Client: The surface my nanobody covers on this viral endolysin is a lysine-rich stretch of helix and the loop that follows it, with a histidine, a tyrosine and small nonpolar side chains among the charges.

The target is: MSSLMCMALVIFSEARGEPLKGKQAVAEVVATRSIEWNKDVCGVIYQKGQFTGIRNVKPPKEGTPARKEWEDCHAIAKKYVHDEKAVTKYKVKRPTNFTNRALYFNRGSSCSNGNYKITKIGNHVFCR

The starting nanobody is: EVQLVESGGGLVQAGGSLRLSCVASGITISNLDMAWYRQPPGNERDWVATIHGSSTDYADSVKGRFTVSRDNAKNTLYLQMNSLEPEDTATYYCWDMDTEIWGQGTLVTVSS

Backbone model:
Amino acid sequence: MSSLMCMALVIFSEARGEPLKGKQAVAEVVATRSIEWNKDVCGVIYQKGQFTGIRNVKPPKEGTPARKEWEDCHAIAKKYVHDEKAVTKYKVKRPTNFTNRALYFNRGSSCSNGNYKITKIGNHVFCR
Amino acid sequence: EVQLVESGGGLVQAGGSLRLSCVASGITISNLDMAWYRQPPGNERDWVATIHGSSTDYADSVKGRFTVSRDNAKNTLYLQMNSLEPEDTATYYCWDMDTEIWGQGTLVTVSS
């Protein structure tokens, strides 16, 4: 499975119904993990105990109500996979992002596991 | 076979303007995701601007001064640079994100 497909699936699974910035923020967390943990995008996403709901998600068929949202997630995924590759493969300086390098997120307003709150976007809080 | 060639760099005084061009051959750029990066002397390549379809995005250090655009008829990506500062001195590269092809770079030197 390609990095693009893995990223699109996790955004769609984790941020369906969220605003644009909420979808982008999920992509930023995955990219941050990939860069900081030195692990490819699919390895981050399919790590044991992570994003377990993704295993039951498939791209919606053309003409279904969910297809437009899937295509939005796919477009976001493309951008963030390219940005991650620029950093890891071509040693480009990592751009700043609006989650300030969050490594975790959960629904609600408070971070789990004693993690530091960075920001809330839509229904998710983003944490480090 | 796919090639990106930057041009338009040179020496300019602070406060001046330059327009960089990135001419593509072997590929049509009209719908591609492309970016400008710059490498200051002795430093890492740093992101400047991205164009995705009709959407653009910029590094904070260049917002309001730089504009990325594309001319599909000429198969060319542009970077308009205004209000140049000495800190903008760098070699500027264009990058096609889909093919992962970089241009050779064009040097911009901004003097006081």

Consultant: I number each chain sequentially, without an antibody scheme. Every structure and binding effect here is a computed estimate that experiments would have to confirm. Each round changes the binder's best design so far, which I call the baseline.

Client: How does a variant with D98T and E100R rank against the starting design?

Consultant: Far below it, as predicted, with no reliable pose. Both positions are in CDR3. Binder D98 only grazes target H82, but E100 forms salt bridges with target K85 and K89 and a hydrogen bond to Y90. Arginine probably repels those lysines, though its effect is not isolated.

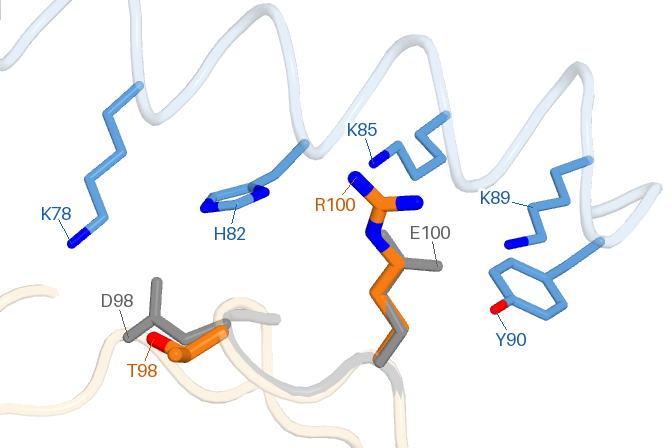
D98T and E100R near target K78, H82, K85, K89 and Y90, with old side chains gray, new ones orange and target residues blue. The close-ups each come from a single predicted structure, whose polar contacts are dashed; the text follows the consensus of the predictions, so the two can differ.

Client: Should I expect W95V to leave binding intact?

Consultant: No, expect it to become much worse. This CDR3 tryptophan rests against target A86 and Y90, and with valine no dependable pose emerges. A small branched side chain probably cannot span the same surface.

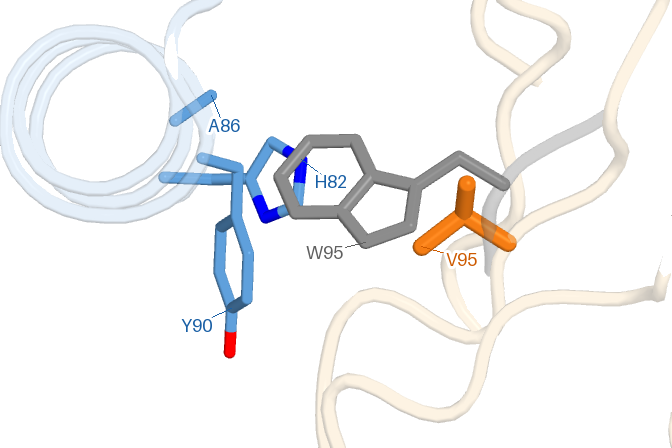
W95V beside target H82, A86 and Y90.

Client: Do M97N and E100I bring stronger binding?

Consultant: No, predicted binding weakens sharply, and the pose is uncertain. Asparagine shortens the CDR3 side chain lying against target H82, while isoleucine cannot form salt bridges with target K85 and K89. Either could be responsible.

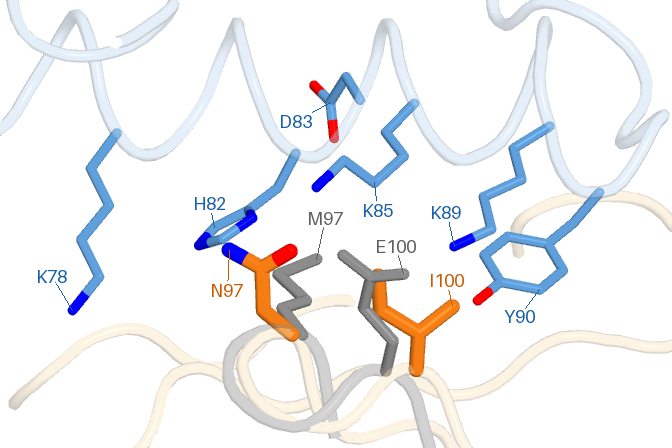
M97N and E100I near target H82, K85, K89 and Y90.

Client: What is the effect of D57W?

Consultant: Positive, by prediction. The CDR2 aspartate has no steady contact, whereas tryptophan lies against target K79, plausibly using the hydrocarbon stem of that lysine. In the binder's framework, W47 also gains contact with target K79, and Y37 with target A86. D57W joins the baseline.

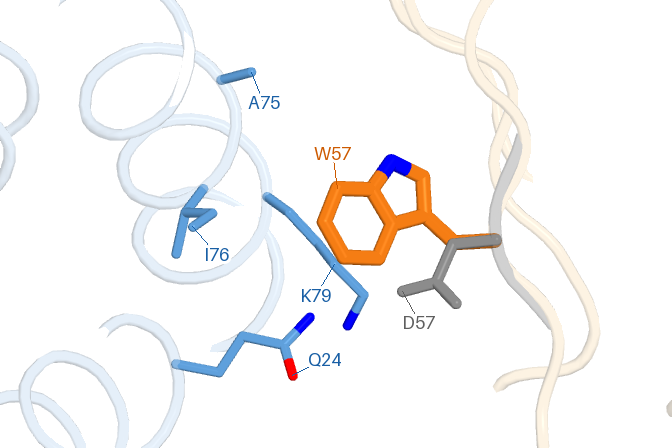
D57W beside target Q24, A75, I76 and K79.

Client: Which way does affinity move with W57Q and W95Y?

Consultant: Downward, in the model. Glutamine still meets target K79, but tyrosine only brushes target Y90, where tryptophan covers both A86 and Y90. The newly gained framework contacts disappear, as does that of binder H52 with target K78, although binder D98 gains a salt bridge to that lysine. Thinner packing is a likely cause.

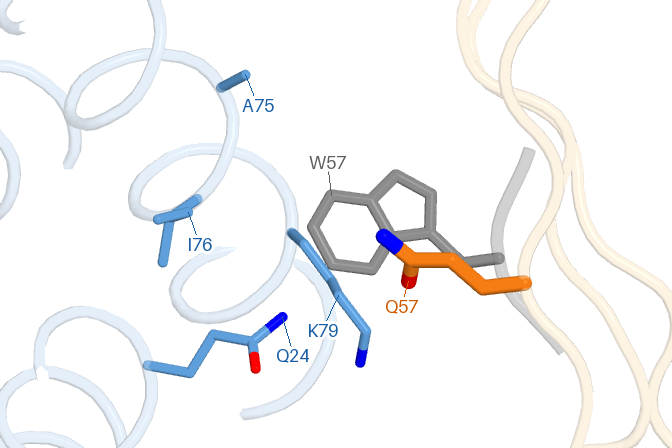
W57Q beside target Q24, A75, I76 and K79.

Client: Where do D33F and E100F rank against the baseline?

Consultant: Far below it in predicted binding, with no trustworthy pose. Binder D33, in CDR1, pairs with target K78, and binder E100 with target K85 and K89. Phenylalanine can make none of these salt bridges, but this round cannot apportion the loss.

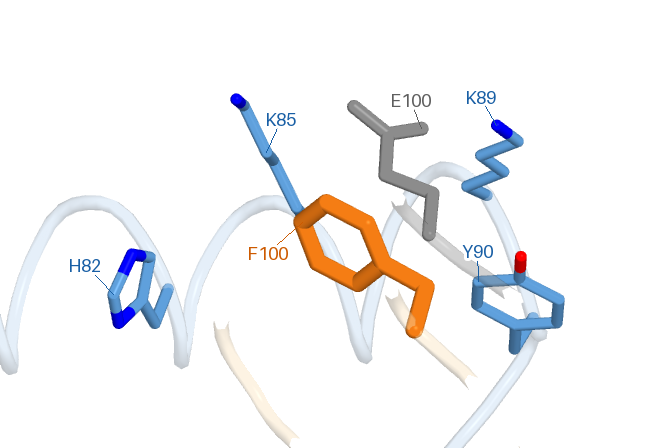
E100F beside target H82, K85, K89 and Y90.

Client: Would M97A and D98N preserve binding or alter it?

Consultant: They are predicted to alter it greatly, for the worse, leaving the pose unresolved. Alanine removes most of the side chain resting on target H82, and asparagine removes a negative charge near a positive surface. Both may matter.

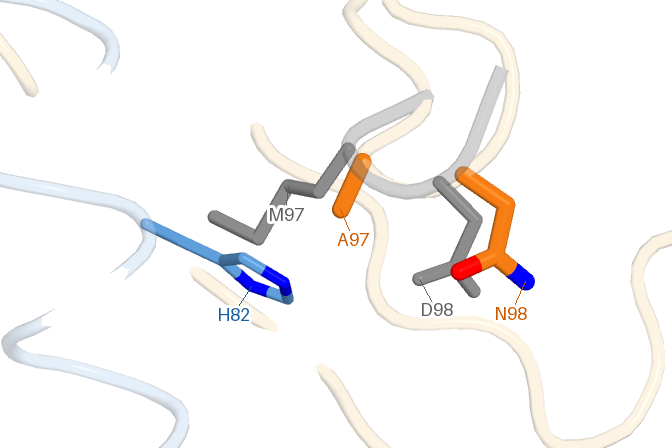
M97A and D98N beside target H82.

Client: Does pairing M97L with E100I strengthen binding?

Consultant: No, modelled binding is much weaker, without a credible pose. Leucine keeps a nonpolar side chain at the position facing target H82, but isoleucine again lacks the charge for target K85 and K89. Suspicion falls on losing the glutamate, though leucine is not cleared.

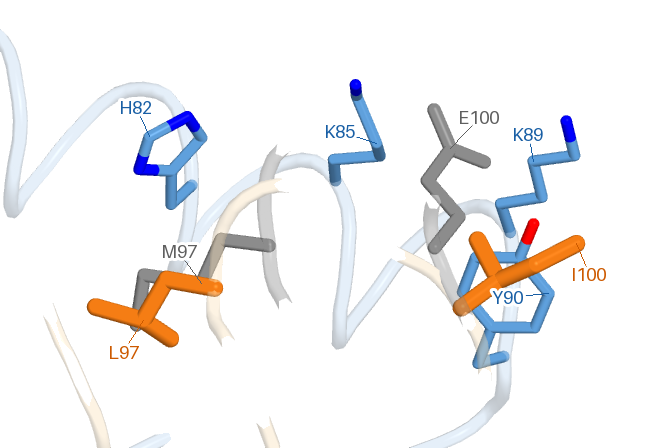
M97L and E100I beside target H82, K85, K89 and Y90.

Client: What is the effect of W95N with M97L?

Consultant: Strongly negative in the prediction, which cannot place the binder reliably. Small, polar asparagine seems a poor substitute for the ring covering target A86 and Y90, and leucine may also disturb the contact with target H82.

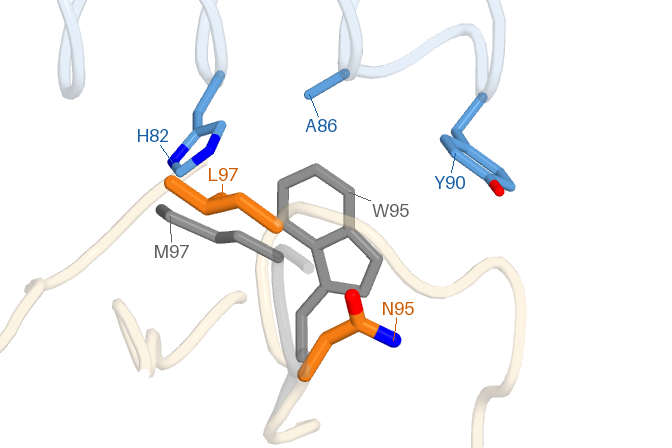
W95N and M97L beside target H82, A86 and Y90.

Client: Where does affinity go with D33W and D98E?

Consultant: Upward, as computed. Binder position 33 gives up its salt bridge to target K78, but tryptophan spreads across target A75, K78, K79 and H82. At binder position 98, the longer glutamate now pairs with target K78, where aspartate only skims H82. Binder T50 gains contact with target K79, while binder Y37, D46 and H52 lose some packing.

The changes may be complementary, one adding surface while the other takes over the charge pairing. Both enter the baseline.

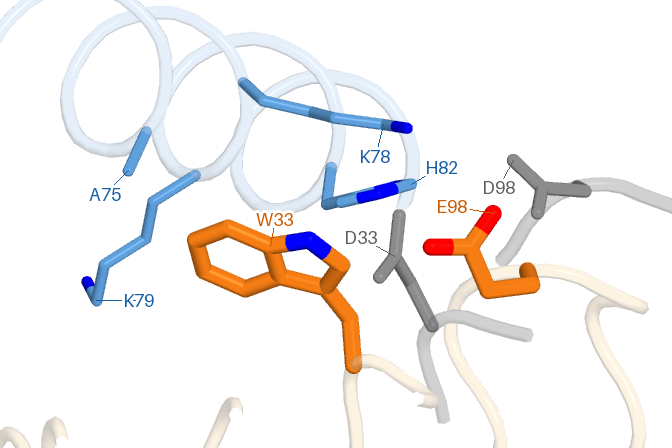
D33W and D98E beside target A75, K78, K79 and H82.

Client: How should I rank W57D with E100D?

Consultant: Below the baseline, by prediction. Aspartate at binder position 57 hardly reaches target K79, and binder T50 loses that lysine too. Binder D100 keeps its bonds to target K89 and Y90 but loses K85. Undoing the favorable D57W probably explains at least part of the drop.

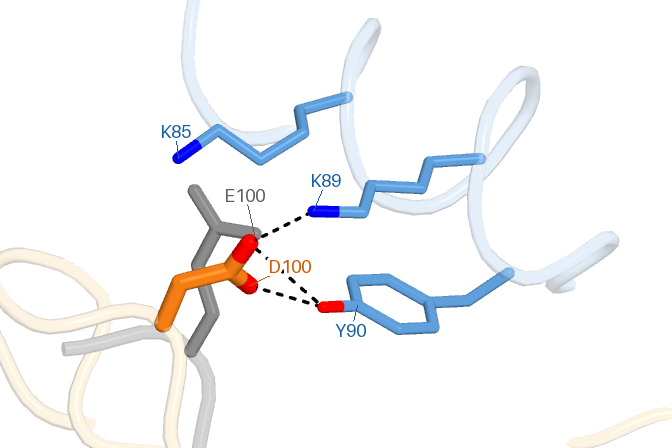
E100D beside target K85, K89 and Y90.

Client: Should binding stay the same with W57D and M97F?

Consultant: No, it is expected to get far worse, and no convincing pose remains. The ring against target K79 is removed again. Binder M97 also rests on target H82 and makes a backbone hydrogen bond to it, an arrangement that rigid phenylalanine may disrupt.

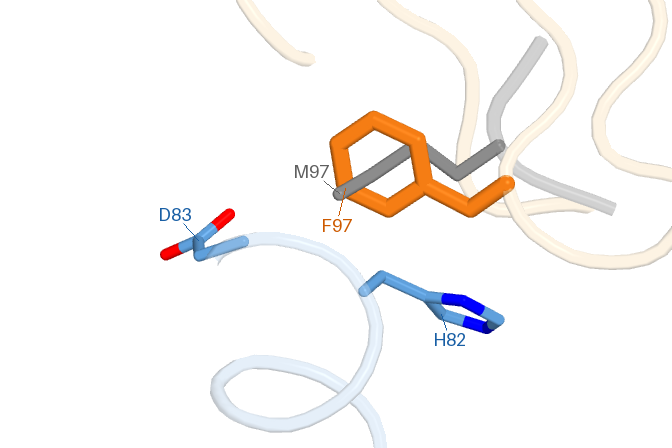
M97F beside target H82 and D83.

Client: Does W57L alone give stronger binding?

Consultant: No, predicted binding weakens greatly. Leucine keeps contact with target K79 and adds L20 and I76, so its own contacts do not explain the result. However, binder W33 loses target K79 and H82, and binder T50 also loses that lysine. Tryptophan may support the neighboring packing in a way that nonpolar character alone cannot.

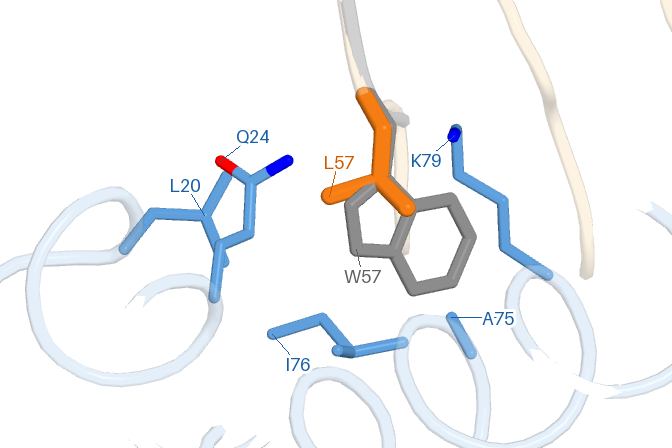
W57L beside target L20, Q24, A75, I76 and K79.

Client: Briefly, what is the effect of W57N and W95F?

Consultant: Very negative, as modelled, with the binder's placement in doubt. Asparagine removes the ring on target K79, and phenylalanine offers target A86 and Y90 a smaller one. This round cannot tell us whether phenylalanine alone would be tolerated.

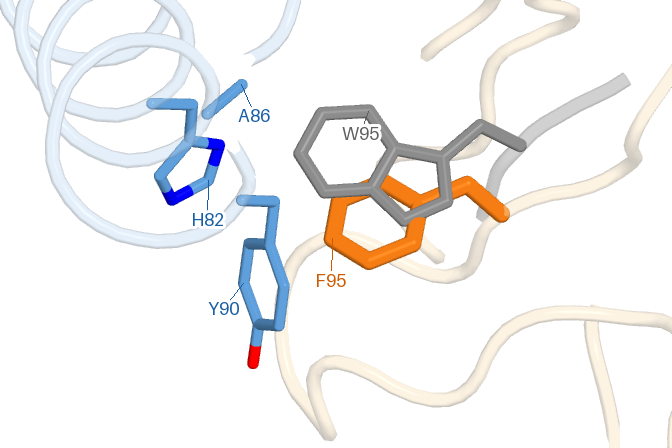
W95F beside target H82, A86 and Y90.

Client: In which direction does E100K move affinity?

Consultant: Steeply downward in the prediction, which yields no settled pose. Lysine puts a positive charge where glutamate pairs with target K85 and K89 and hydrogen-bonds to Y90. As a lone change, it shows that this position matters, most likely through charge.

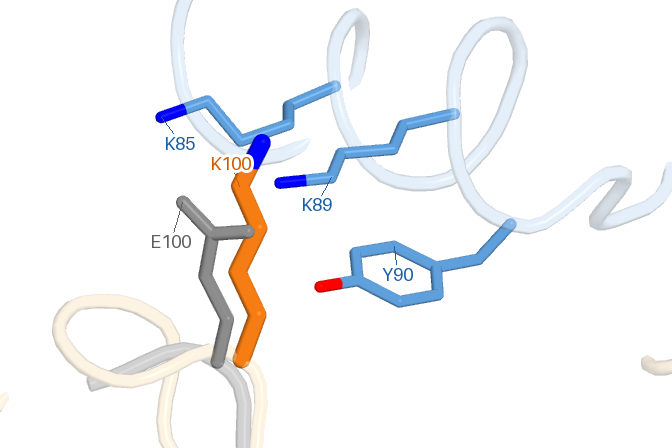
E100K beside target K85, K89 and Y90.

Client: How do L32S and S55L compare with the baseline?

Consultant: They rank above it in predicted binding. Binder position 32, in CDR1, has no steady contact before or after. In CDR2, leucine 55 lightly touches target L20 and A75, where serine has no lasting contact, and binder W57 gains a hydrogen bond to target Q24. The loop may sit better, but neither change can take sole credit. Both are carried forward.

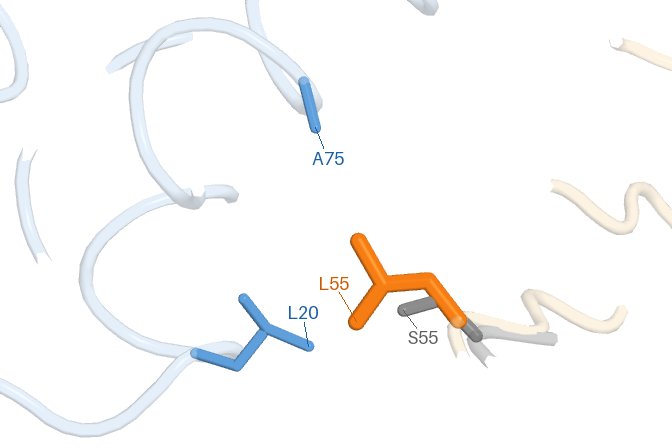
S55L beside target L20 and A75.

Client: Should I expect T56I and E100D to shift binding?

Consultant: No, expect it to stay about the same, so the baseline stands. Neither side chain at CDR2 position 56 makes steady contact. Binder D100 here keeps the salt bridges to target K85 and K89 and the hydrogen bond to Y90, suggesting that a shorter acid can serve. Binder E98 gains a hydrogen bond to target H82, while binder T50 and W102 lose some packing.

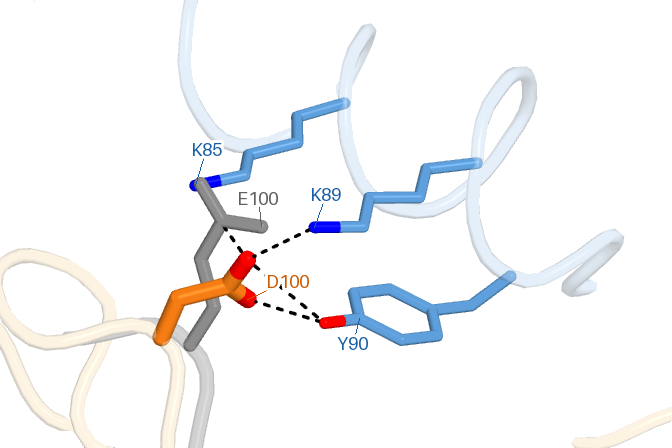
E100D beside target K85, K89 and Y90.

Client: Which design is best overall?

Consultant: The one carrying L32S, D33W, S55L, D57W and D98E. It is predicted to bind far better than the start, with a confidently modelled interface.

Its sequence is: EVQLVESGGGLVQAGGSLRLSCVASGITISNSWMAWYRQPPGNERDWVATIHGSLTWYADSVKGRFTVSRDNAKNTLYLQMNSLEPEDTATYYCWDMETEIWGQGTLVTVSS

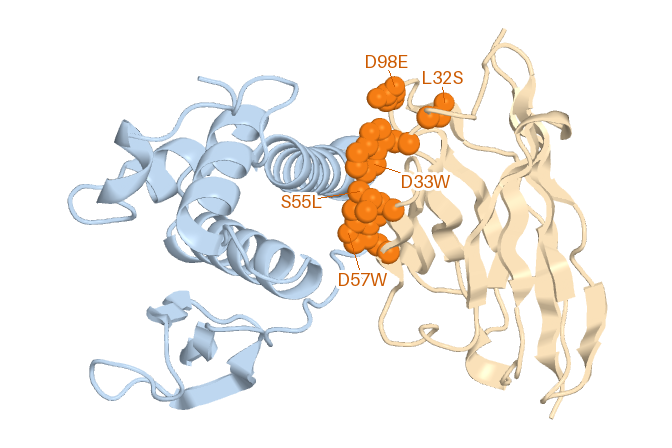
The whole final complex, with the target pale blue, the binder pale orange and side chains that differ from the start as orange spheres.

Client: What does this target want from a binder?

Consultant: The predictions favor broad rings against its helical surface and acids paired with its lysines. That means binder W33 across target A75, K78, K79 and H82, binder W57 at target K79 and Q24, and binder W95 on target A86 and Y90. Binder E98 pairs with target K78, and an acid at binder position 100 with target K85 and K89.

They also favor keeping binder M97 on target H82, and binder S32 and L55 together. The binder's framework, unchanged throughout, covers target Y90, V92 and K93 through its own Y37, E44, R45, D46 and W102.

They argue against a positive charge at binder position 100, valine at 95, and leucine or aspartate at 57. Nonpolar residues at 100, other replacements for those two tryptophans, and substitutions at 97 also look unfavorable, though that evidence comes only from paired changes.